The target is a bacterial YCII-related domain-containing protein, and the binder is a nanobody (VHH). The site combines a helical stretch of the target with neighboring strands and loops.

Target sequence: MQYLLLIYRNEADLAHANPEERKKISAEYGAYTQSIIQSGHFKAGDGLQPTSTATTVRVRDGKMLTTDGPFAETREQLAGYYLVDAKDLDTALGLAARIPGAKTGSIEVRPVMIYDN

Starting nanobody: AVQLQASGGGFVQPGGSLRLSCAASGFTVSNFFMNWFRQAPGKEREFVSEISWGEGTTHYADSVKGRFTISRDNSKNTVYLQMNSLRAEDTATYYCAKEKDNHDIIPEEYYWGQGTQVTVSS

Backbone model:
Amino acid sequence: MQYLLLIYRNEADLAHANPEERKKISAEYGAYTQSIIQSGHFKAGDGLQPTSTATTVRVRDGKMLTTDGPFAETREQLAGYYLVDAKDLDTALGLAARIPGAKTGSIEVRPVMIYDN
Amino acid sequence: AVQLQASGGGFVQPGGSLRLSCAASGFTVSNFFMNWFRQAPGKEREFVSEISWGEGTTHYADSVKGRFTISRDNSKNTVYLQMNSLRAEDTATYYCAKEKDNHDIIPEEYYWGQGTQVTVSS
């Protein structure tokens, strides 16, 4: 019953946002994170640096190959994540809708694999 | 390690100009929001200017718009603050700062440089 909530947004919007707007959004994320900690849903979460800091690694024929940037060009870029414990998908969707970035970007909700042993 | 070395402060008469420099090491300045802040005696540290990563979108506090210009030289890994038409109220210690994570998702944290003193007096 774990779900990954992947936060996507257009990085150009972040790059052009004024510092006061960024501080307000950061405070909203802080409040959201505390709320899901208090409700017992929070497992992990963090923000990611912009794609300009990314490196893509591949191994081909035993050789490590690296390229600057993310592996794909996209309209919205991965900016952060939460890992949550939720009883069902409807609960996870409710948690995702409350993420501040849901209003201006996209939240992908992905169930984490369940292993039966 | 992240290091920021601010310099170029000094004494100047009202209407004068100064150029502050912030030499950086341990990271690439064009990959991060880079900032100038200032703090006058007995006052809280306040935002002055910011330059964004990539194409370098700039923002300024209302009190300095039209007088101050932030820029960077990527070949020297250095951020600048050109201060023109200086006034007595611009007297402060000026700090260069790097945003830790270029974010709006977690609370902003900064790495701070050493301050450089700017004194505007007749």

All structures and binding effects described here come from a model, and none is an experimental result. Nanobody positions are numbered straight along the chain, not by an antibody scheme. Each variant is made from the current lead, initially the starting design, and compared with it.

The first change is E99R in CDR3, where the glutamate forms a salt bridge with target R22. It is predicted to impair binding. The model cannot place this variant reliably, probably because an attraction between opposite charges has become a repulsion between arginines.

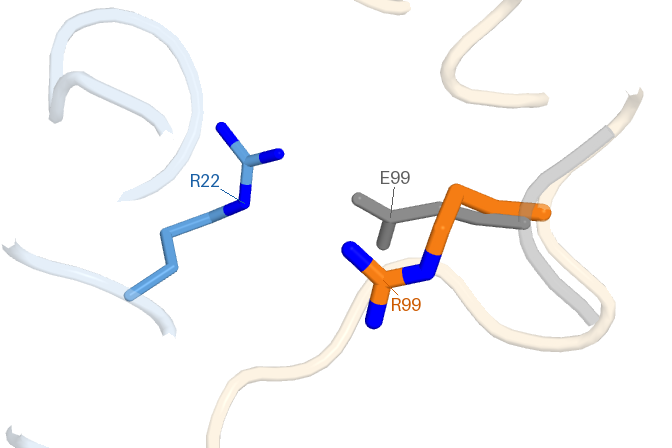
E99R beside target R22, with the old side chain in gray, the new one in orange and the target in blue. Each close-up shows one of several predicted models, with close polar atoms joined by dashes; a bond that most other predictions lack is treated as absent in the text.

S52I and D104G come together. Binder S52 in CDR2 hydrogen-bonds to the backbone of target A15, while D104 in CDR3 forms a salt bridge with target R9, rests against L14, R22 and I25, and bonds to S26 through its backbone. The variant is predicted to bind more weakly. No dependable complex emerges, and the loss of either polar side chain could be responsible.

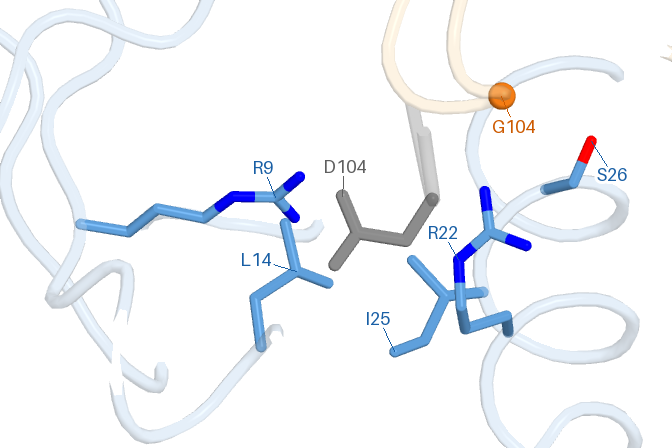
D104G with target R9, L14, R22, I25 and S26.

S52L also replaces the serine that bonds to target A15, this time alongside D101L, at a CDR3 aspartate that only grazes target Q49 and P50. The predicted effect is negative, and the binding mode is uncertain. Leucine, like isoleucine, lacks the serine's hydroxyl, though neither variant tests that loss alone.

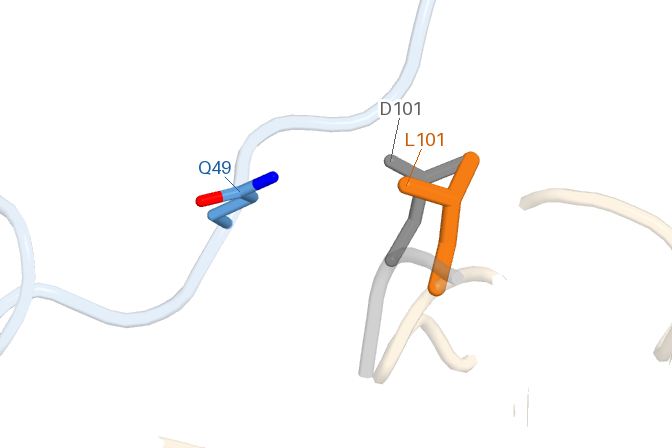
D101L near target Q49.

N102D and P107K both alter CDR3, where N102 lies against target P50 and P107 brushes target S26. By the model, this pair is less likely to bind. There is no trustworthy structure to inspect, so the new charges and the loss of proline's stiffness all remain possible causes.

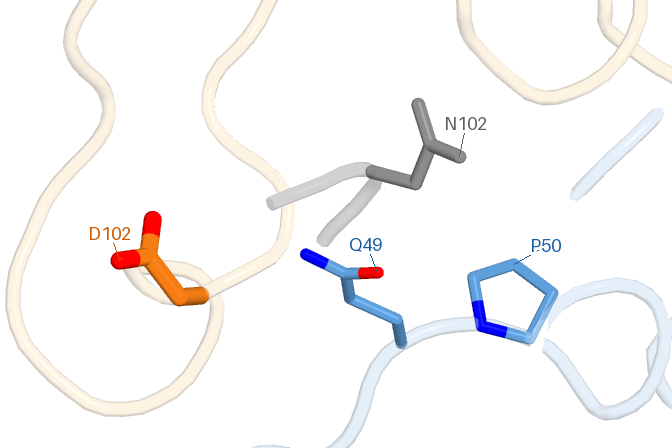
N102D laid onto the earlier design's pose, with target Q49 and P50.

T57R replaces a CDR2 threonine that touches and hydrogen-bonds to target H16, and N102F replaces the asparagine beside target P50. Together they are predicted to impair binding. The model settles on no clear arrangement. Both new side chains are much larger, so crowding at either is plausible.

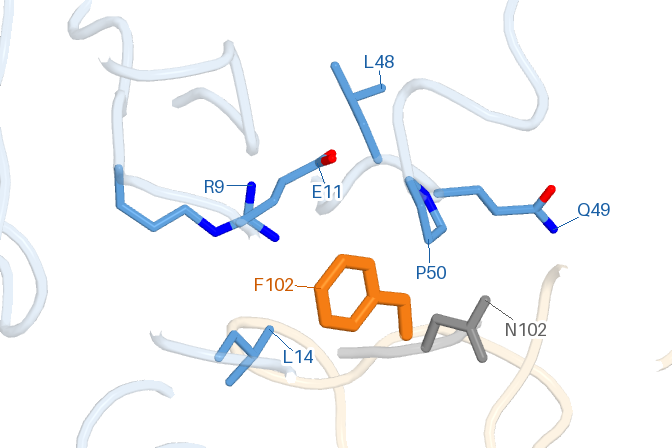
N102F among target R9, E11, L14, L48, Q49 and P50.

D101I and Y110R change CDR3 residues on the fringe of the interface, the first near target Q49 and P50, the second just reaching target K23. The variant is predicted to bind more weakly and has no well-defined placement. Such faint original contacts do not explain the result.

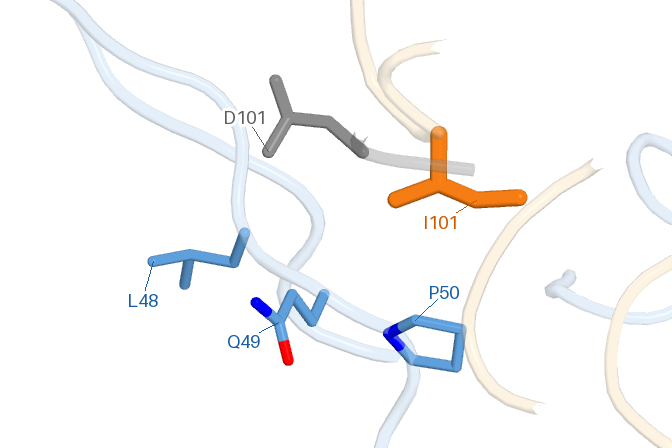
D101I with target L48, Q49 and P50.

W53V changes the CDR2 tryptophan that lies across target L14, A15 and P50. The predicted effect is negative. The docking becomes uncertain, perhaps because valine is too short to cover the nonpolar surface that the indole ring reaches.

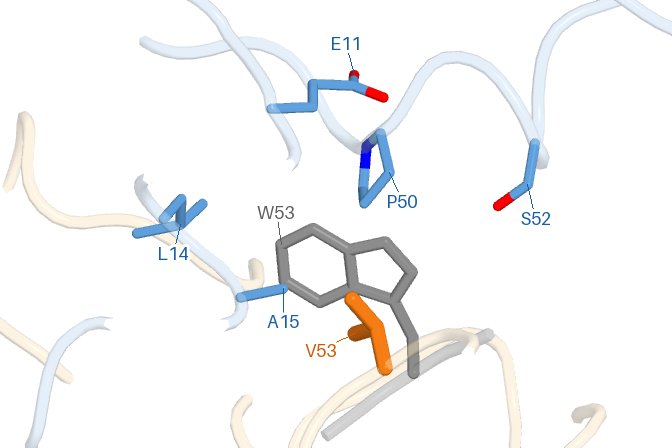
W53V with target E11, L14, A15, P50 and S52.

In CDR1, N31S replaces an asparagine in glancing contact with the target's S52 and T53. The model rates it less likely to bind and offers no reliable complex. The contacts give no clear reason.

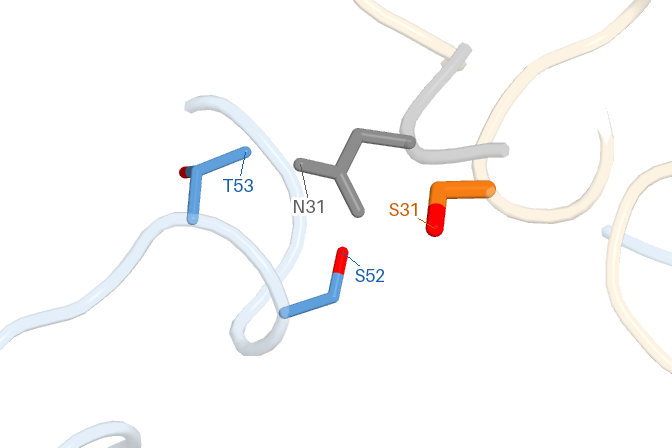
N31S near target S52 and T53.

E108I replaces a CDR3 glutamate that forms a salt bridge with target R22. This change is predicted to improve binding greatly, and the variant becomes the current lead. I108 sits against target K23 and S26. In the nanobody framework, N35 gains a hydrogen bond to target K23, and F47 reaches target E20 and K23. Meanwhile binder W53 and N102 lose touch with target P50, and binder H59 with target N18.

A likely explanation is that target R22 is already served by binder E50 and E99. Another carboxylate may add little while being costly to strip of water, whereas isoleucine can lie along the hydrocarbon part of the lysine. Compare position 99: salt bridges to the same arginine need not be equally useful, although the replacements tried differ too.

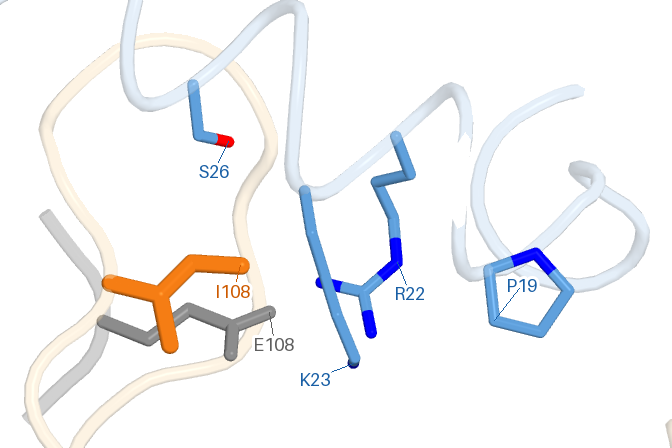
E108I with target P19, R22, K23 and S26.

With I108 carried forward, P107A changes the neighboring proline, which now contacts target G30. The variant is predicted to bind much more weakly, and the model finds no convincing way to dock it. Proline restricts backbone rotation, so it may hold CDR3 in a shape that alanine cannot maintain.

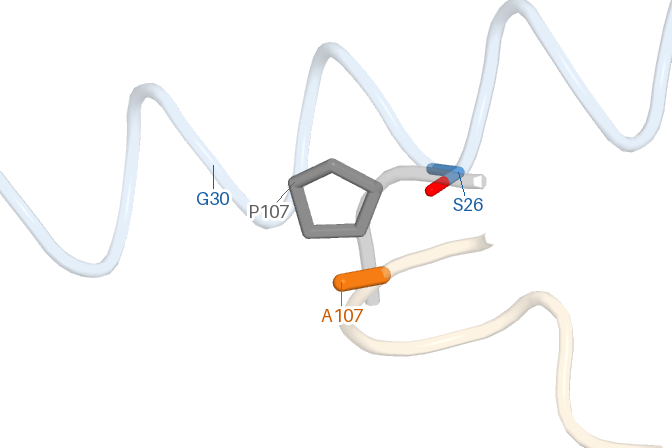
P107A beside target S26 and G30.

H59Y replaces a CDR2 histidine resting on target H16 and P19. It is predicted to impair binding. Yet the tyrosine touches target H16, A17, N18 and P19 and hydrogen-bonds to the H16 backbone, while binder D101 gains a hydrogen bond to target Q49. These contacts do not account for the decline, a reminder that a busier interface is not necessarily a better one.

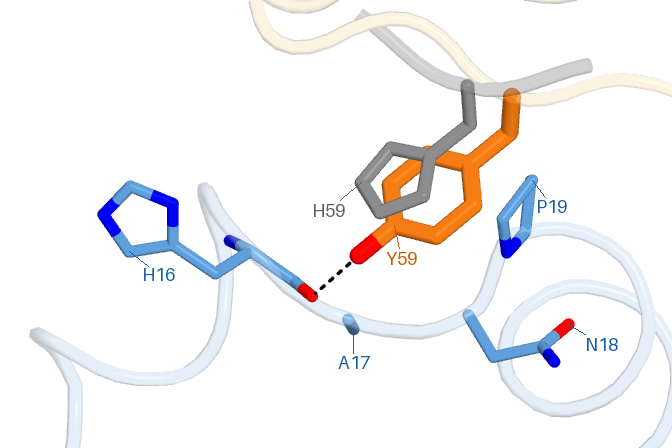
H59Y along target H16, A17, N18 and P19.

D104G is next paired with I108P. In the current lead, D104 pairs with target R9, touches L14 and R22, and bonds to S26 through its backbone, while I108 lies against target K23 and S26. The predicted effect is strongly negative, with no credible bound structure. The variant deletes a charge, loosens the backbone at one position and constrains it at another, and these effects cannot be separated.

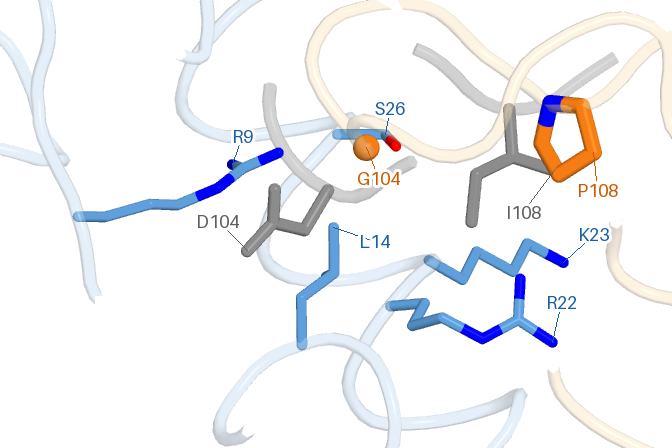
D104G and I108P with target R9, L14, R22, K23 and S26.

D104L changes only that aspartate, the partner of target R9. By the model, the variant is far less likely to bind, and its position on the target is unresolved. Leucine is roughly similar in shape but cannot form a salt bridge. This suggests that the carboxylate matters, which also fits both variants containing D104G.

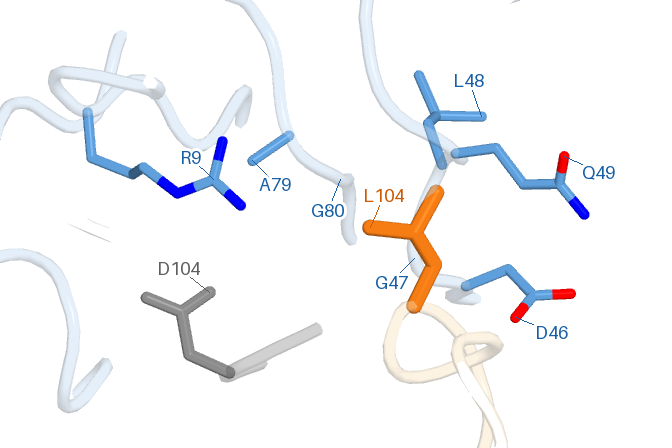
D104L laid onto the earlier design's pose, with target R9, D46, G47, L48, Q49, A79 and G80.

H103Q alters the adjacent CDR3 residue, whose contact in the current lead is a hydrogen bond from its backbone to target R22. The variant is predicted to bind more tightly and takes over as the current lead. Q103 hydrogen-bonds to target R9 and to the backbone of target L48, so its flexible amide probably reaches these partners more easily than the histidine ring does.

Elsewhere, binder H59 and N102 regain target N18 and P50, respectively, and binder D101 bonds to target Q49. The contacts of binder F33 with target L14, N35 with target K23 and F47 with target E20 are lost.

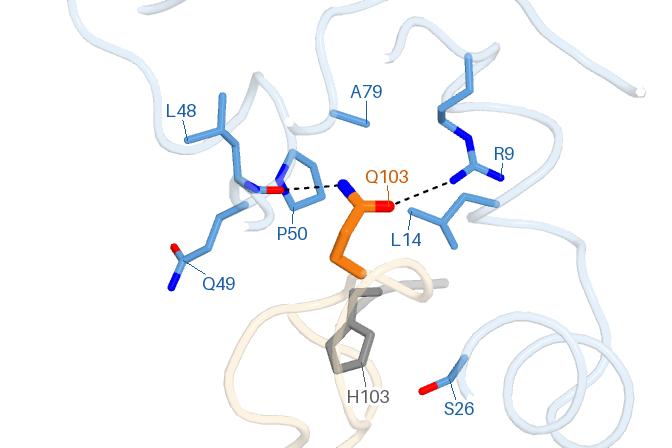
H103Q with target R9, L14, S26, L48, Q49, P50 and A79.

On the lead carrying Q103 and I108, I105T and I106G change consecutive CDR3 residues. I105 nestles against target Y29, G47 and A79, and I106 hydrogen-bonds to target S26 through its backbone. The predicted effect is strongly positive, and both changes join the current lead.

T105 stays against target Y29 and A79 and adds a hydrogen bond to the A79 backbone, while G106 keeps the bond to target S26. Binder Q103 now also leans on target L48, and I108 gains a backbone hydrogen bond to target S26 as D104 loses one. Threonine may suit this spot because it is branched like isoleucine but offers a hydroxyl, and glycine may let the loop settle. Neither change is tested alone, so the credit belongs to the pair.

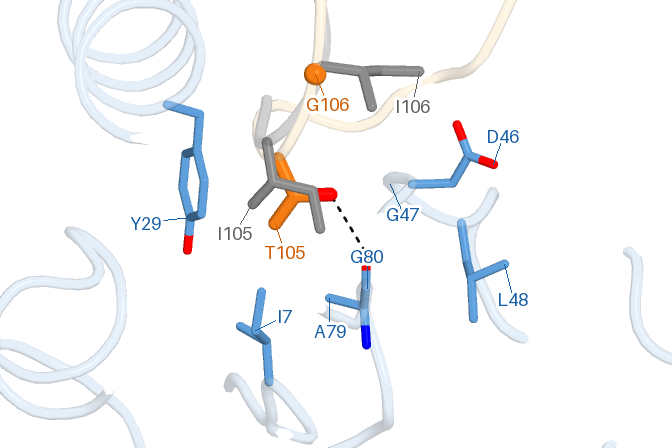
I105T and I106G with target I7, Y29, D46, G47, L48, A79 and G80.

Q103L replaces the glutamine that bonds to target R9 and the L48 backbone and touches target L48 and A79. It is predicted to impair binding severely. Leucine contacts target G47 and L48, but the hydrogen bonds are gone. Binder W53 regains target P50, while F33 loses target A15 and D104 loses its packing against target R22 and I25. Taken with H103Q, this suggests that the position needs well-placed polar atoms more than nonpolar bulk.

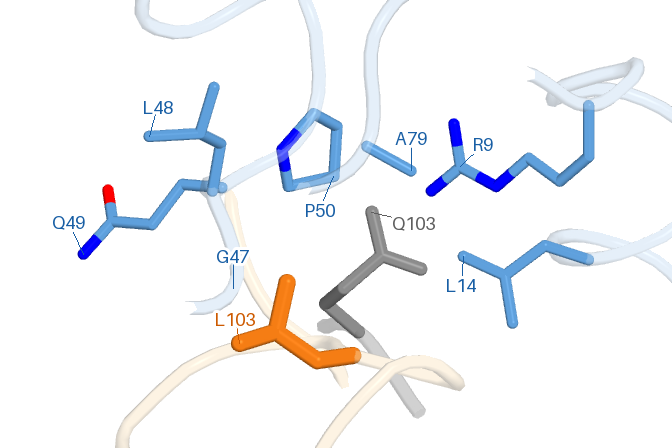
Q103L with target R9, L14, G47, L48, Q49, P50 and A79.

P107T and Y110E change CDR3 residues that only skim target S26 and K23, respectively. The variant is predicted to bind far more weakly. T107 still just reaches target S26, and E110 makes no consistent contact, so direct contacts explain little. A loss of loop rigidity would fit all the replacements of P107, though the new charge at 110 may contribute.

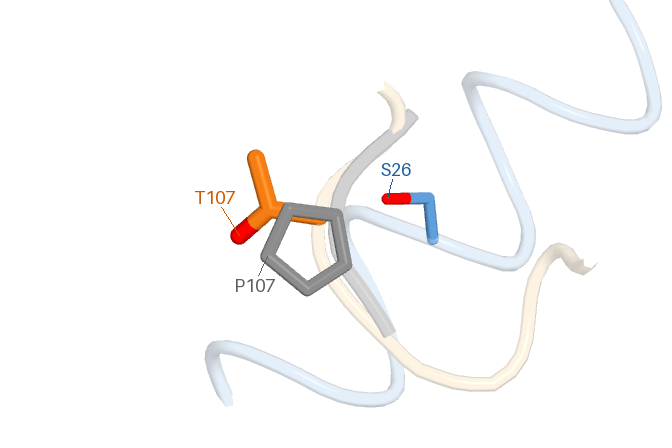
P107T near target S26.

H59W replaces the CDR2 histidine, which now rests on target N18 and P19. Predicted binding is essentially unchanged, and the current lead keeps its histidine. The tryptophan covers target A17, N18 and P19 and bonds to the A17 backbone, and binder E55 gains a hydrogen bond to target H16. As with tyrosine, the added contacts bring no predicted benefit, and they do not explain why the two rings fare differently.

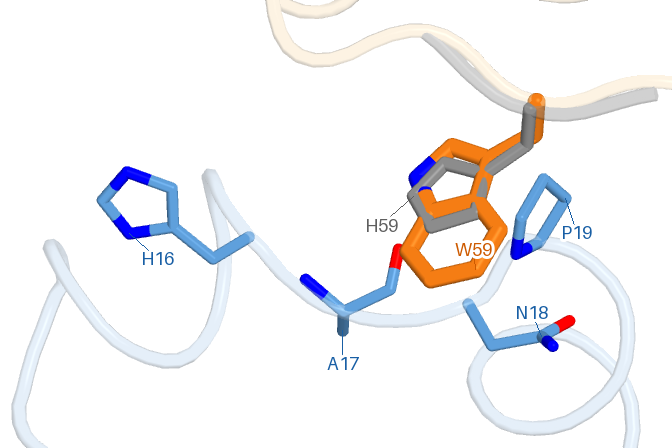
H59W along target H16, A17, N18 and P19.

The best design of the series carries H103Q, I105T, I106G and E108I. It is predicted to bind much more tightly than the start, and its interface is modelled with confidence.

Final sequence: AVQLQASGGGFVQPGGSLRLSCAASGFTVSNFFMNWFRQAPGKEREFVSEISWGEGTTHYADSVKGRFTISRDNSKNTVYLQMNSLRAEDTATYYCAKEKDNQDTGPIEYYWGQGTQVTVSS

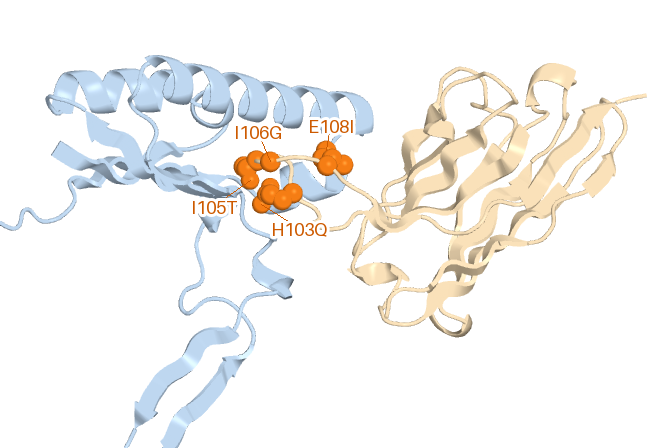
The whole final complex, with the target in pale blue, the binder in pale orange and the side chains that differ from the start as orange spheres.

Against this target, the predictions favor an interface carried mainly by CDR3, with polar partners for the target's arginines. Binder E50 and E99 pair with target R22, D104 pairs with target R9, and a glutamine at 103 links target R9 to the L48 backbone. Farther along the loop, they favor threonine at 105 together with glycine at 106, proline at 107, and a nonpolar isoleucine over glutamate at 108, facing target K23 and S26. Outside CDR3, binder F33, F47 and W53 supply aromatic surface around target L14, A15 and P19, and the small binder S52 bonds to the backbone of target A15.

The predictions disfavor reversing the charge at binder position 99, putting leucine at 103 or 104, shrinking W53 to valine, and replacing P107, however little it appears to touch. N31S is also unfavorable, and bulky residues at binder position 52 are suspect, though tested only alongside other changes. Larger rings at 59 offer no predicted gain.